Student: The target is FAD assembly factor SdhE from Alphaproteobacteria.

Target sequence: MTGDAELETRRKRLLYRSVYRGNKENDILLGQFARAHIAEFGIAELDQYERLLDTGDNEIFDWITGKVEVPTEADTPVLRKLLAFRVRF

Starting nanobody, numbered sequentially: DVQLVESGGGLVQPGGSLRLSCAASGDISKFYNMGWYRQAPGKQRELVATIYIGGRTVYADSVKGRFTISRDNAKNTVYLQMNSLRPEDTAVYYCNAILLLGGGGIPEYWGQGTLVTVSS

Structure prediction before any mutation:
């Protein structure tokens, strides 16, 4: 599998993880974000996004809504893009 | 079902201030976010400011530092304090609310709008 094909396979896997978390709010929030941005992510951004997706749903939601401040170790460029992202309905 | 009623629009001189209010039917402490959009004639509706259920706020670059969104959960009301108003702020301002329902839908509600005119 070529490097480009390997990256595209990873993007599809992470898109699937974004849409099907099993938490309705985060399926919508992360699913829309991934659909808008995942195609432009390179290896570094995919690494950051995969770590974010490993985070619990309540924690992600609390960061998005501002209930809990983002800890320093989670404050990545990809998370900042997520916080700036506007869901559409 | 949620109803949103805006008030506080009007005519104001450049450099002036207005405070918009959006009264909601229902408990706004349970809404995912509420916010303000605006639409000038011939332009697309654009985000002005959002306040999330957890307290985080987001502003359009064009209004940052001049506008402040806030809410009063006891009054079920969201406010937009608009300072240092400019002619380009002239628009119909719409209140918006988004609920994230655990059952699957994402209901979105809009007010009817309130006109803000900034003119000398």
């Amino acid at each position: 599998m070529t490097g480009d094909a390997e990256l595209e396979t990873r993007r599809k896997r992470l898109l699937y993880r974004s849409v099907y978390r099993g938490n309705k709010e985060n399926d919508i929030l992360l699913g829309q974000f991934a659909r808008a941005h995942i195609a432009e992510f390179g290896i570094a951004e995919l690494d950051q996004y995969e770590r974010l997706l490993d985070t619990g749903d309540n924690e992600i939601f609390d960061w998005i809504t501002g209930k809990v401040e983002v800890p320093t170790e989670a404050d990545t460029p990809v998370l900042r893009k997520l916080l700036a992202f506007r869901v559409r309905f | 079902d949620v109803q949103l009623v805006e008030s506080g629009g009007g005519l104001v001189q450049p450099g002036g201030s207005l405070r918009l209010s959006c009264a909601a039917s229902g408990d706004i402490s349970k809404f995912y976010n509420m916010g303000w959009y605006r639409q000038a004639p011939g332009k697309q509706r654009e985000l002005v400011a959002t306040i999330y259920i957890g307290g985080r706020t987001v502003y359009a670059d064009s209004v940052k530092g001049r506008f402040t969104i806030s809410r009063d959960n006891a009054k079920n009301t969201v406010y937009l304090q608009m300072n240092s108003l400019r002619p380009e702020d002239t628009a119909v301002y719409y209140c918006n609310a988004i609920l994230l329902l655990g059952g699957g839908g994402i209901p979105e509600y809009w007010g009817q709008g309130t006109l803000v005119t900034v003119s000398s």

Tutor: All structures and binding changes here come from computational prediction, not measurement.

Student: What does G55L do to the nanobody?

Tutor: It is predicted to weaken binding. Gly55, in CDR2, forms a backbone-to-backbone hydrogen bond with the target's Thr65, and with leucine there the binder has no reliable placement. A bulky side chain probably crowds this close approach of the two backbones. The starting design remains the current lead.

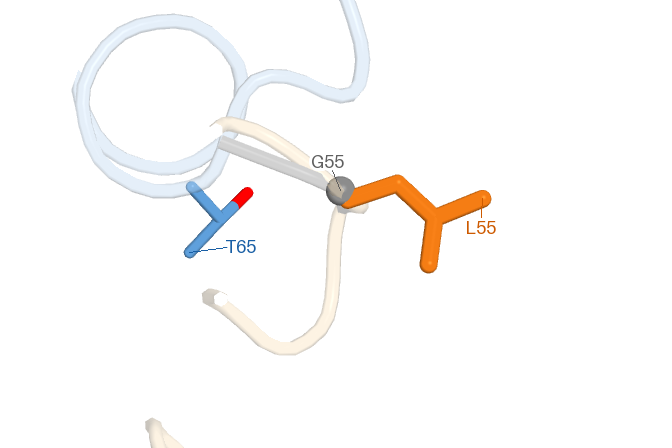
G55L beside target Thr65, with the old side chain gray, the new one orange and target residues blue. Dashes in these pictures mark polar contacts in a single prediction; the text goes by what most predictions agree on, which may be fewer bonds.

Student: What about I98L+L100I in CDR3?

Tutor: Predicted binding is essentially unchanged, so the current lead stays. Binder Ile98 rests against the target's terminal Phe89, whereas leucine only grazes target Val87. Binder Leu100 lies against target Glu25 and Leu29, and isoleucine keeps just Glu25. The thinner contacts carry no clear cost, perhaps because both positions remain hydrophobic and similar in size.

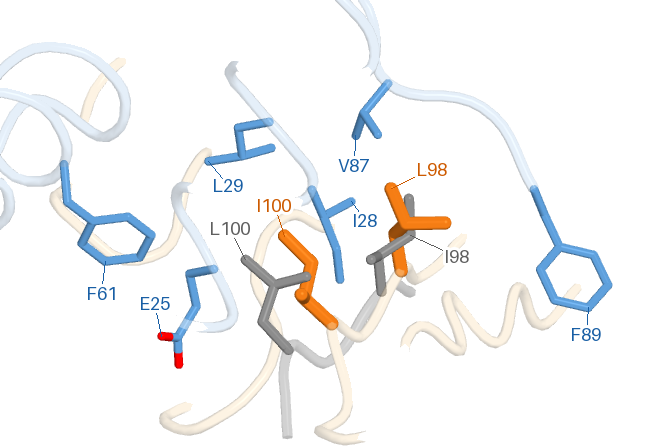
I98L+L100I with target Glu25, Ile28, Leu29, Phe61, Val87 and Phe89.

Student: And G102S, further along that loop?

Tutor: This mutant is predicted to strengthen binding and becomes the current lead. Binder Gly102 hardly reaches the target's Lys24, while serine settles against it. The small side chain may add contact surface and also restrain a flexible, glycine-rich stretch.

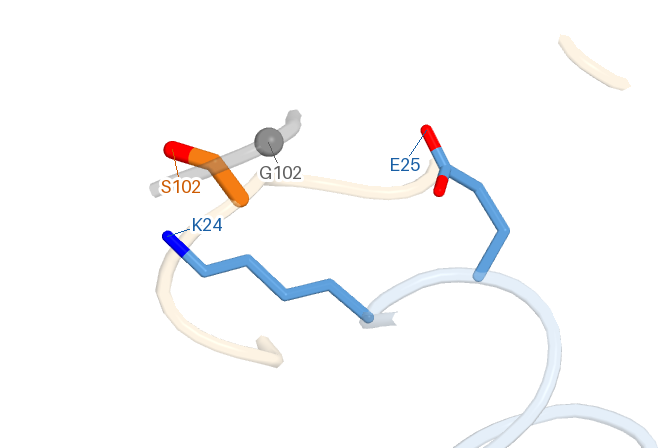
G102S near target Lys24 and Glu25.

Student: How does Y52E+G55N+R56G in CDR2 fare?

Tutor: It is predicted to diminish binding sharply and is dropped. In the current lead, Tyr52 leans on target Thr65, and both Gly55 and Arg56 pair their backbones with that residue. Arg56 also lies along target Leu83 and hydrogen-bonds to the backbones of target Ile64 and Leu83. The mutant has no dependable binding arrangement. Losing the arginine and the aromatic ring plausibly dismantles this anchor, though the three mutations cannot be judged separately.

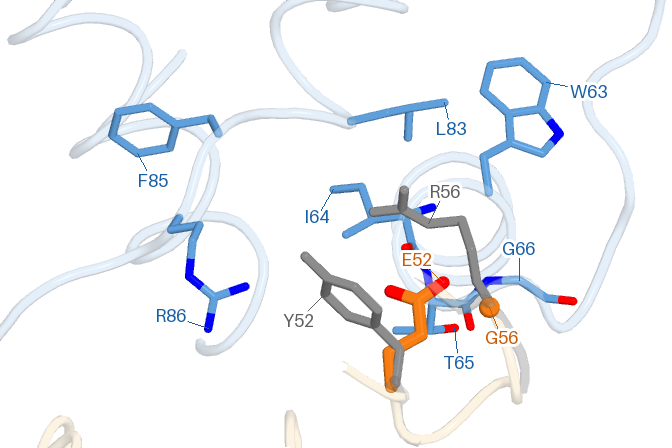
Y52E and R56G, laid onto the earlier design's pose, with target residues including Ile64, Thr65 and Leu83.

Student: What happens with S102N?

Tutor: The prediction is weaker binding, so serine stays. Asparagine only brushes the target's Lys24, where serine sits snugly. Elsewhere, binder Ile98 gains contact with target Phe89, while binder Ile53 loses target Phe61. The larger amide may fit less well here and shift the binder a little.

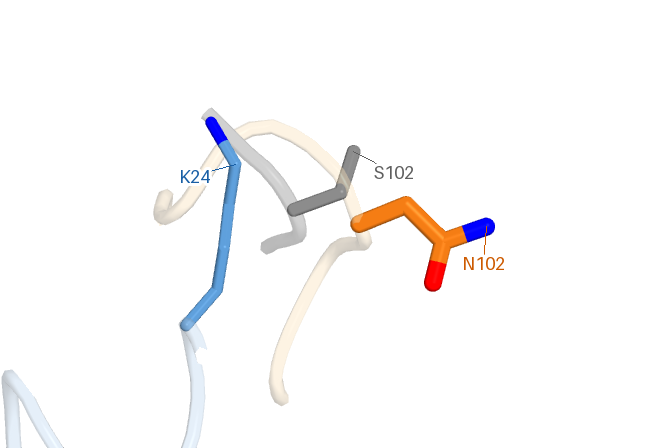
S102N next to target Lys24.

Student: What about N33T+T50W, in CDR1 and CDR2?

Tutor: Together they are predicted to weaken binding, and neither is kept. Binder Asn33 grazes the target's Arg86 and binder Thr50 hydrogen-bonds to it, but neither replacement holds a steady target contact. Binder Tyr32 also loses target Ile64, and binder Leu100 loses target Leu29. Tryptophan may be too bulky for this spot, although its effect is not isolated.

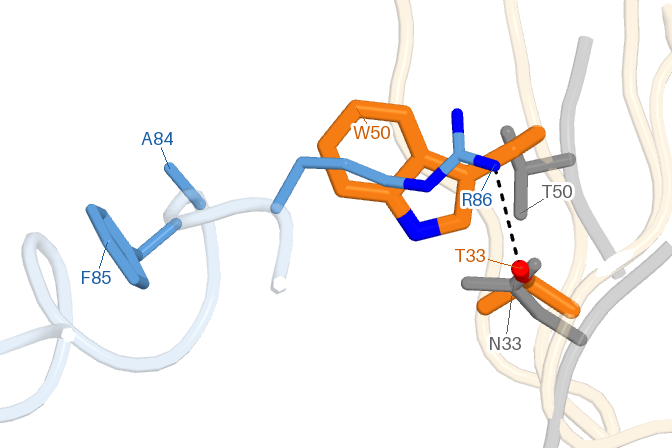
N33T+T50W near target Ala84, Phe85 and Arg86.

Student: And N33Q+L100F?

Tutor: That pair is predicted to boost binding, giving a new current lead. Binder Phe100 keeps leucine's contacts with target Glu25 and Leu29 and adds Ile28, all in one helix. A broad aromatic ring suits this largely hydrophobic surface. Binder Gln33 gives up the faint contact with target Arg86. Binder Ile98 gains target Phe89, while binder Tyr32 loses target Ile64. The ring is a plausible cause, but the two mutations share the credit.

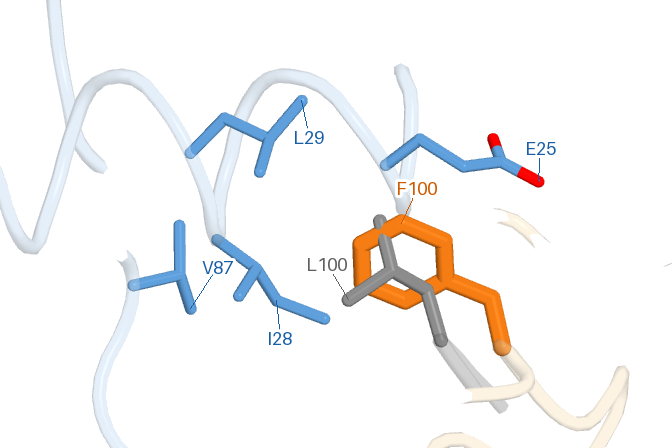
L100F with target Glu25, Ile28, Leu29 and Val87.

Student: What comes of G55M+R56K+I106L?

Tutor: Binding is predicted to weaken greatly, so the current lead stands. Its Gly55 and Arg56 hold the target around Thr65, and its Ile106, in CDR3, touches target Ile28 and Phe89. The mutant cannot be placed with any certainty. Methionine may crowd position 55, and lysine keeps the charge but lacks arginine's spread of hydrogen-bond donors. Any of the three could contribute.

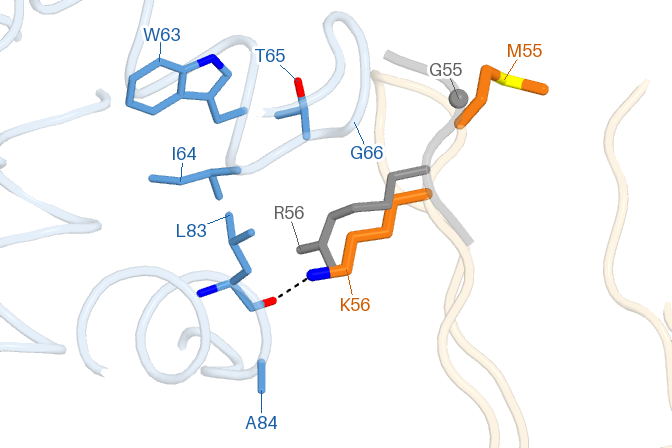
G55M and R56K with target residues including Ile64, Thr65, Gly66 and Leu83.

Student: How about V58D in CDR2?

Tutor: It leaves predicted binding about where it is and is not adopted. Binder Val58 has no lasting target contact, and aspartate just skims the target's Arg86. The charges are complementary, but the approach seems too slight to matter.

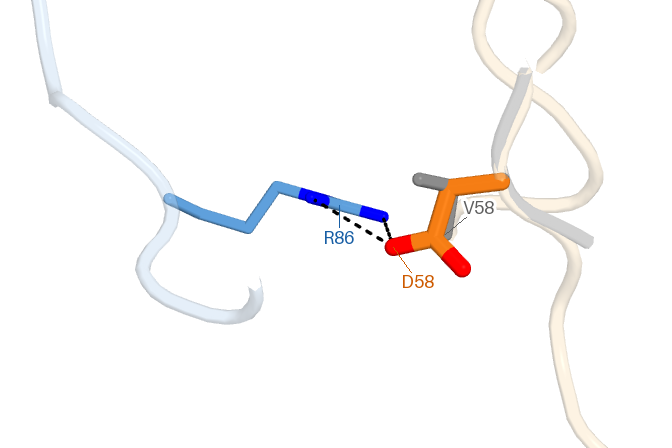
V58D near target Arg86.

Student: What does I53S+I98L+L99E do?

Tutor: It is predicted to strengthen binding, and all three mutations enter the current lead. In CDR2, Ser53 gives up isoleucine's contact with target Phe61 and only grazes target Thr65. In CDR3, Leu98 keeps target Phe89 and adds Val87, while position 99 stays out of steady contact. Binder Tyr32 regains target Ile64, and binder Thr50 regains its hydrogen bond to target Arg86. The binder may seat better overall. I98L also appears in an earlier neutral pair, so it cannot simply take the credit.

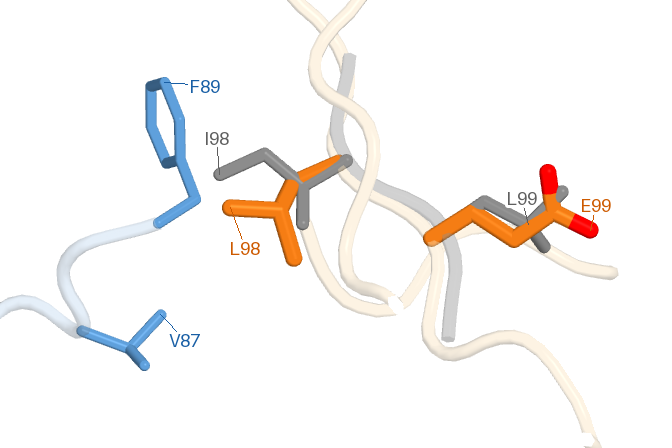
I98L and L99E with target Val87 and Phe89.

Student: And V58D+L101V+P107D?

Tutor: Stronger binding is predicted, and this becomes the current lead. Binder Asp58 and Asp107, like the residues they replace, make no steady target contact. At binder position 101, a backbone hydrogen bond to target Lys24 fades to a light touch. Binder Ile106 picks up target Val87 as binder Leu98 loses its hold on it. These contacts do not explain the gain.

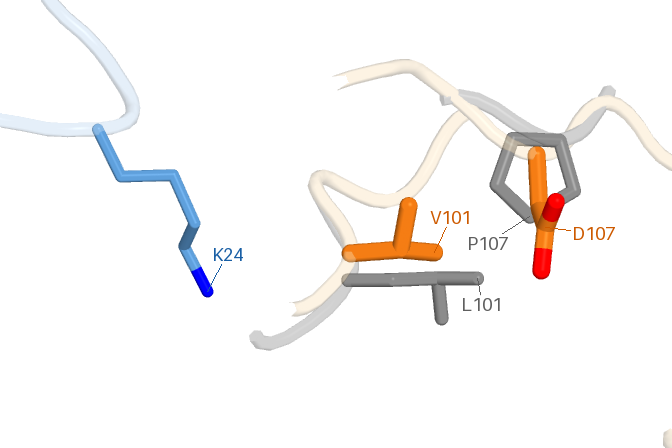
L101V and P107D with target Lys24.

Student: What about S53N+D58E+L98F?

Tutor: This combination is predicted to diminish binding and is set aside. Binder Asn53 grazes target Thr65 just as serine does. Binder Glu58 forms a salt bridge with target Arg86, and binder Phe98 meets target Phe89, where leucine only brushes Val87. The contacts look richer and so do not account for the loss. A new salt bridge or aromatic pairing does not guarantee a better prediction.

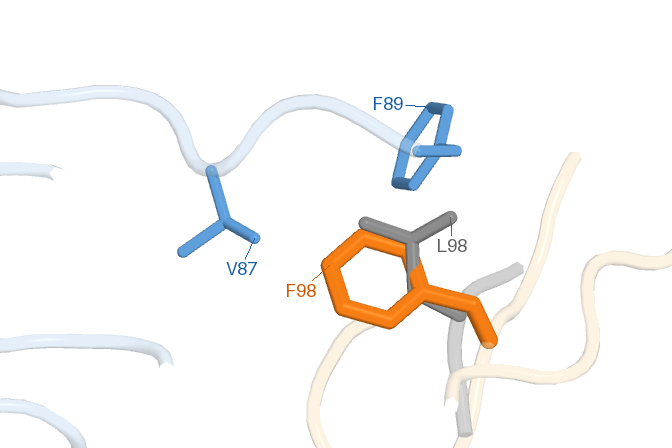
L98F with target Val87 and Phe89.

Student: How does T50P fare?

Tutor: Proline is predicted to boost binding and joins the current lead. Binder Thr50's hydrogen bond to target Arg86 disappears, and proline has no steady target contact, but the binder's framework Trp110 now reaches target Phe89. Proline may adjust the local backbone and the way the binder sits. The hydrogen bond appears dispensable, so its loss alone is an unlikely explanation for the earlier tryptophan mutant.

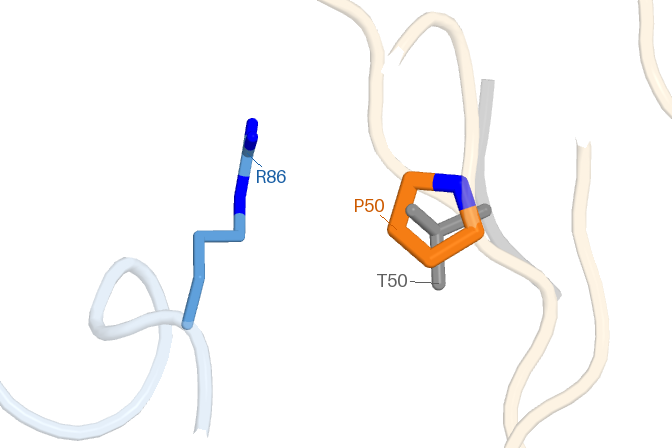
T50P near target Arg86.

Student: What happens with G55S?

Tutor: No clear change in binding is predicted, and glycine stays. Serine preserves the backbone hydrogen bond to the target's Thr65. Set beside leucine, this suggests that the position needs a small residue, though not strictly glycine.

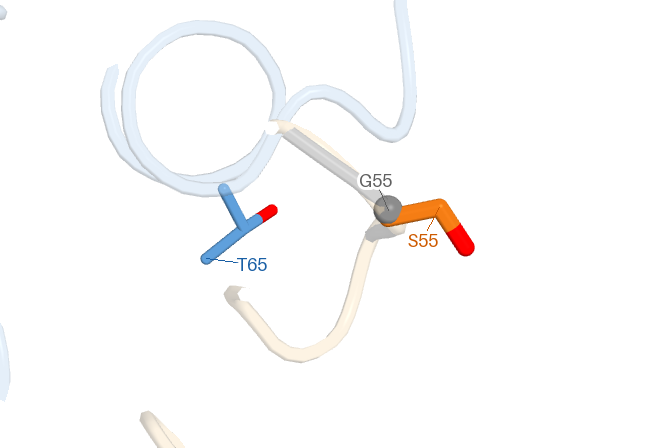
G55S beside target Thr65.

Student: And Y52P+F100K+S102R?

Tutor: A steep fall in binding is predicted, and the mutations are discarded. In the current lead, Tyr52 contacts target Thr65, Phe100 covers target Glu25, Ile28 and Leu29, and Ser102 lightly touches target Lys24. No trustworthy complex emerges for the mutant. It removes two aromatic contacts, puts a charge against a largely hydrophobic patch and brings arginine near a target lysine. Each could hurt, but their shares are unknown.

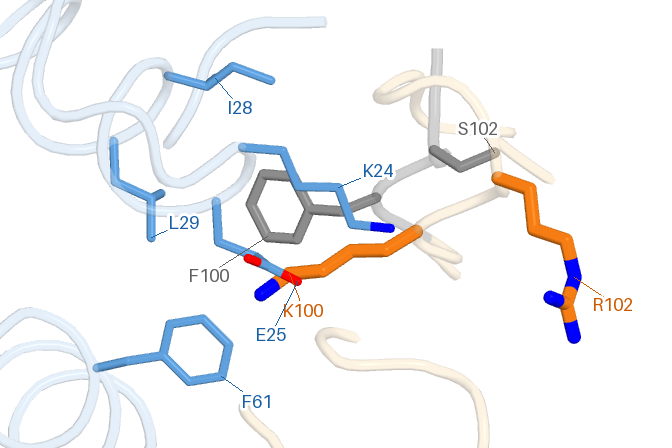
F100K and S102R, laid onto the earlier design's pose, with target Lys24, Glu25, Ile28, Leu29 and Phe61.

Student: What does L98G do?

Tutor: It is predicted to weaken binding, so leucine stays. Binder Leu98 now rests against the target's Phe89, which glycine scarcely reaches, and binder Trp110 loses that ring too. Binder Tyr32 gains target Val87, binder Gln33 gains target Phe89, and binder Val101 forms a backbone hydrogen bond to target Lys24. These apparently fail to make up for the hydrophobic gap.

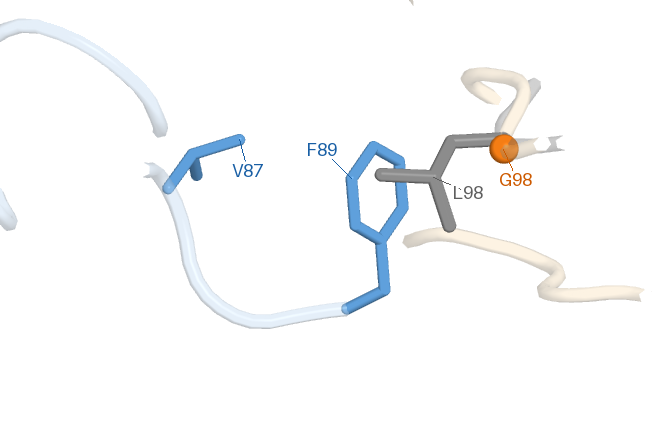
L98G with target Val87 and Phe89.

Student: Which design is best overall?

Tutor: The current lead, carrying N33Q+T50P+I53S+V58D+I98L+L99E+L100F+L101V+G102S+P107D. It is predicted to bind far more strongly than the starting design, with a confidently modelled interface.

Final sequence: DVQLVESGGGLVQPGGSLRLSCAASGDISKFYQMGWYRQAPGKQRELVAPIYSGGRTDYADSVKGRFTISRDNAKNTVYLQMNSLRPEDTAVYYCNALEFVSGGGIDEYWGQGTLVTVSS

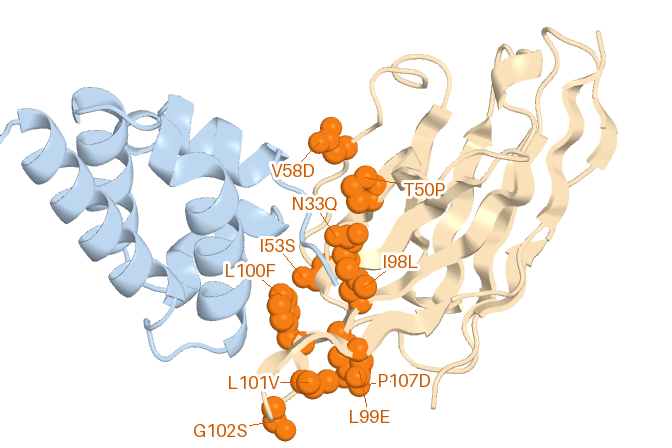
The final complex, with the target pale blue, the binder pale orange and side chains that differ from the start as orange spheres.

Student: So what does this target want from a binder?

Tutor: The predictions favor an intact CDR2 anchor at target Thr65. Binder Gly54, Gly55 and Arg56 supply backbone hydrogen bonds, Tyr52 lies alongside, and Arg56 also engages the backbones of target Ile64 and Leu83. Position 55 should stay small.

They also favor aromatic cover for the target's helices, with binder Tyr32 against Leu29, Phe61, Ile64 and Thr65, and binder Phe100 against Glu25, Ile28 and Leu29. Near target Lys24, serine at binder position 102 is preferred to glycine or asparagine.

The target's terminal Phe89 is surrounded by binder Tyr37, Leu98, Ile106, Glu108 and Trp110, with a medium-sized aliphatic residue favored at 98. Target Arg86 meets binder Leu47 and forms a salt bridge with binder Asp58 in the final model, although that aspartate alone shows no clear predicted benefit.

The changes to avoid are bulk at binder position 55 and glycine at 98. Replacing binder Tyr52 or Arg56, putting tryptophan at 50, or adding positive charges at 100 and 102 also looks risky, though that evidence comes only from combined mutations.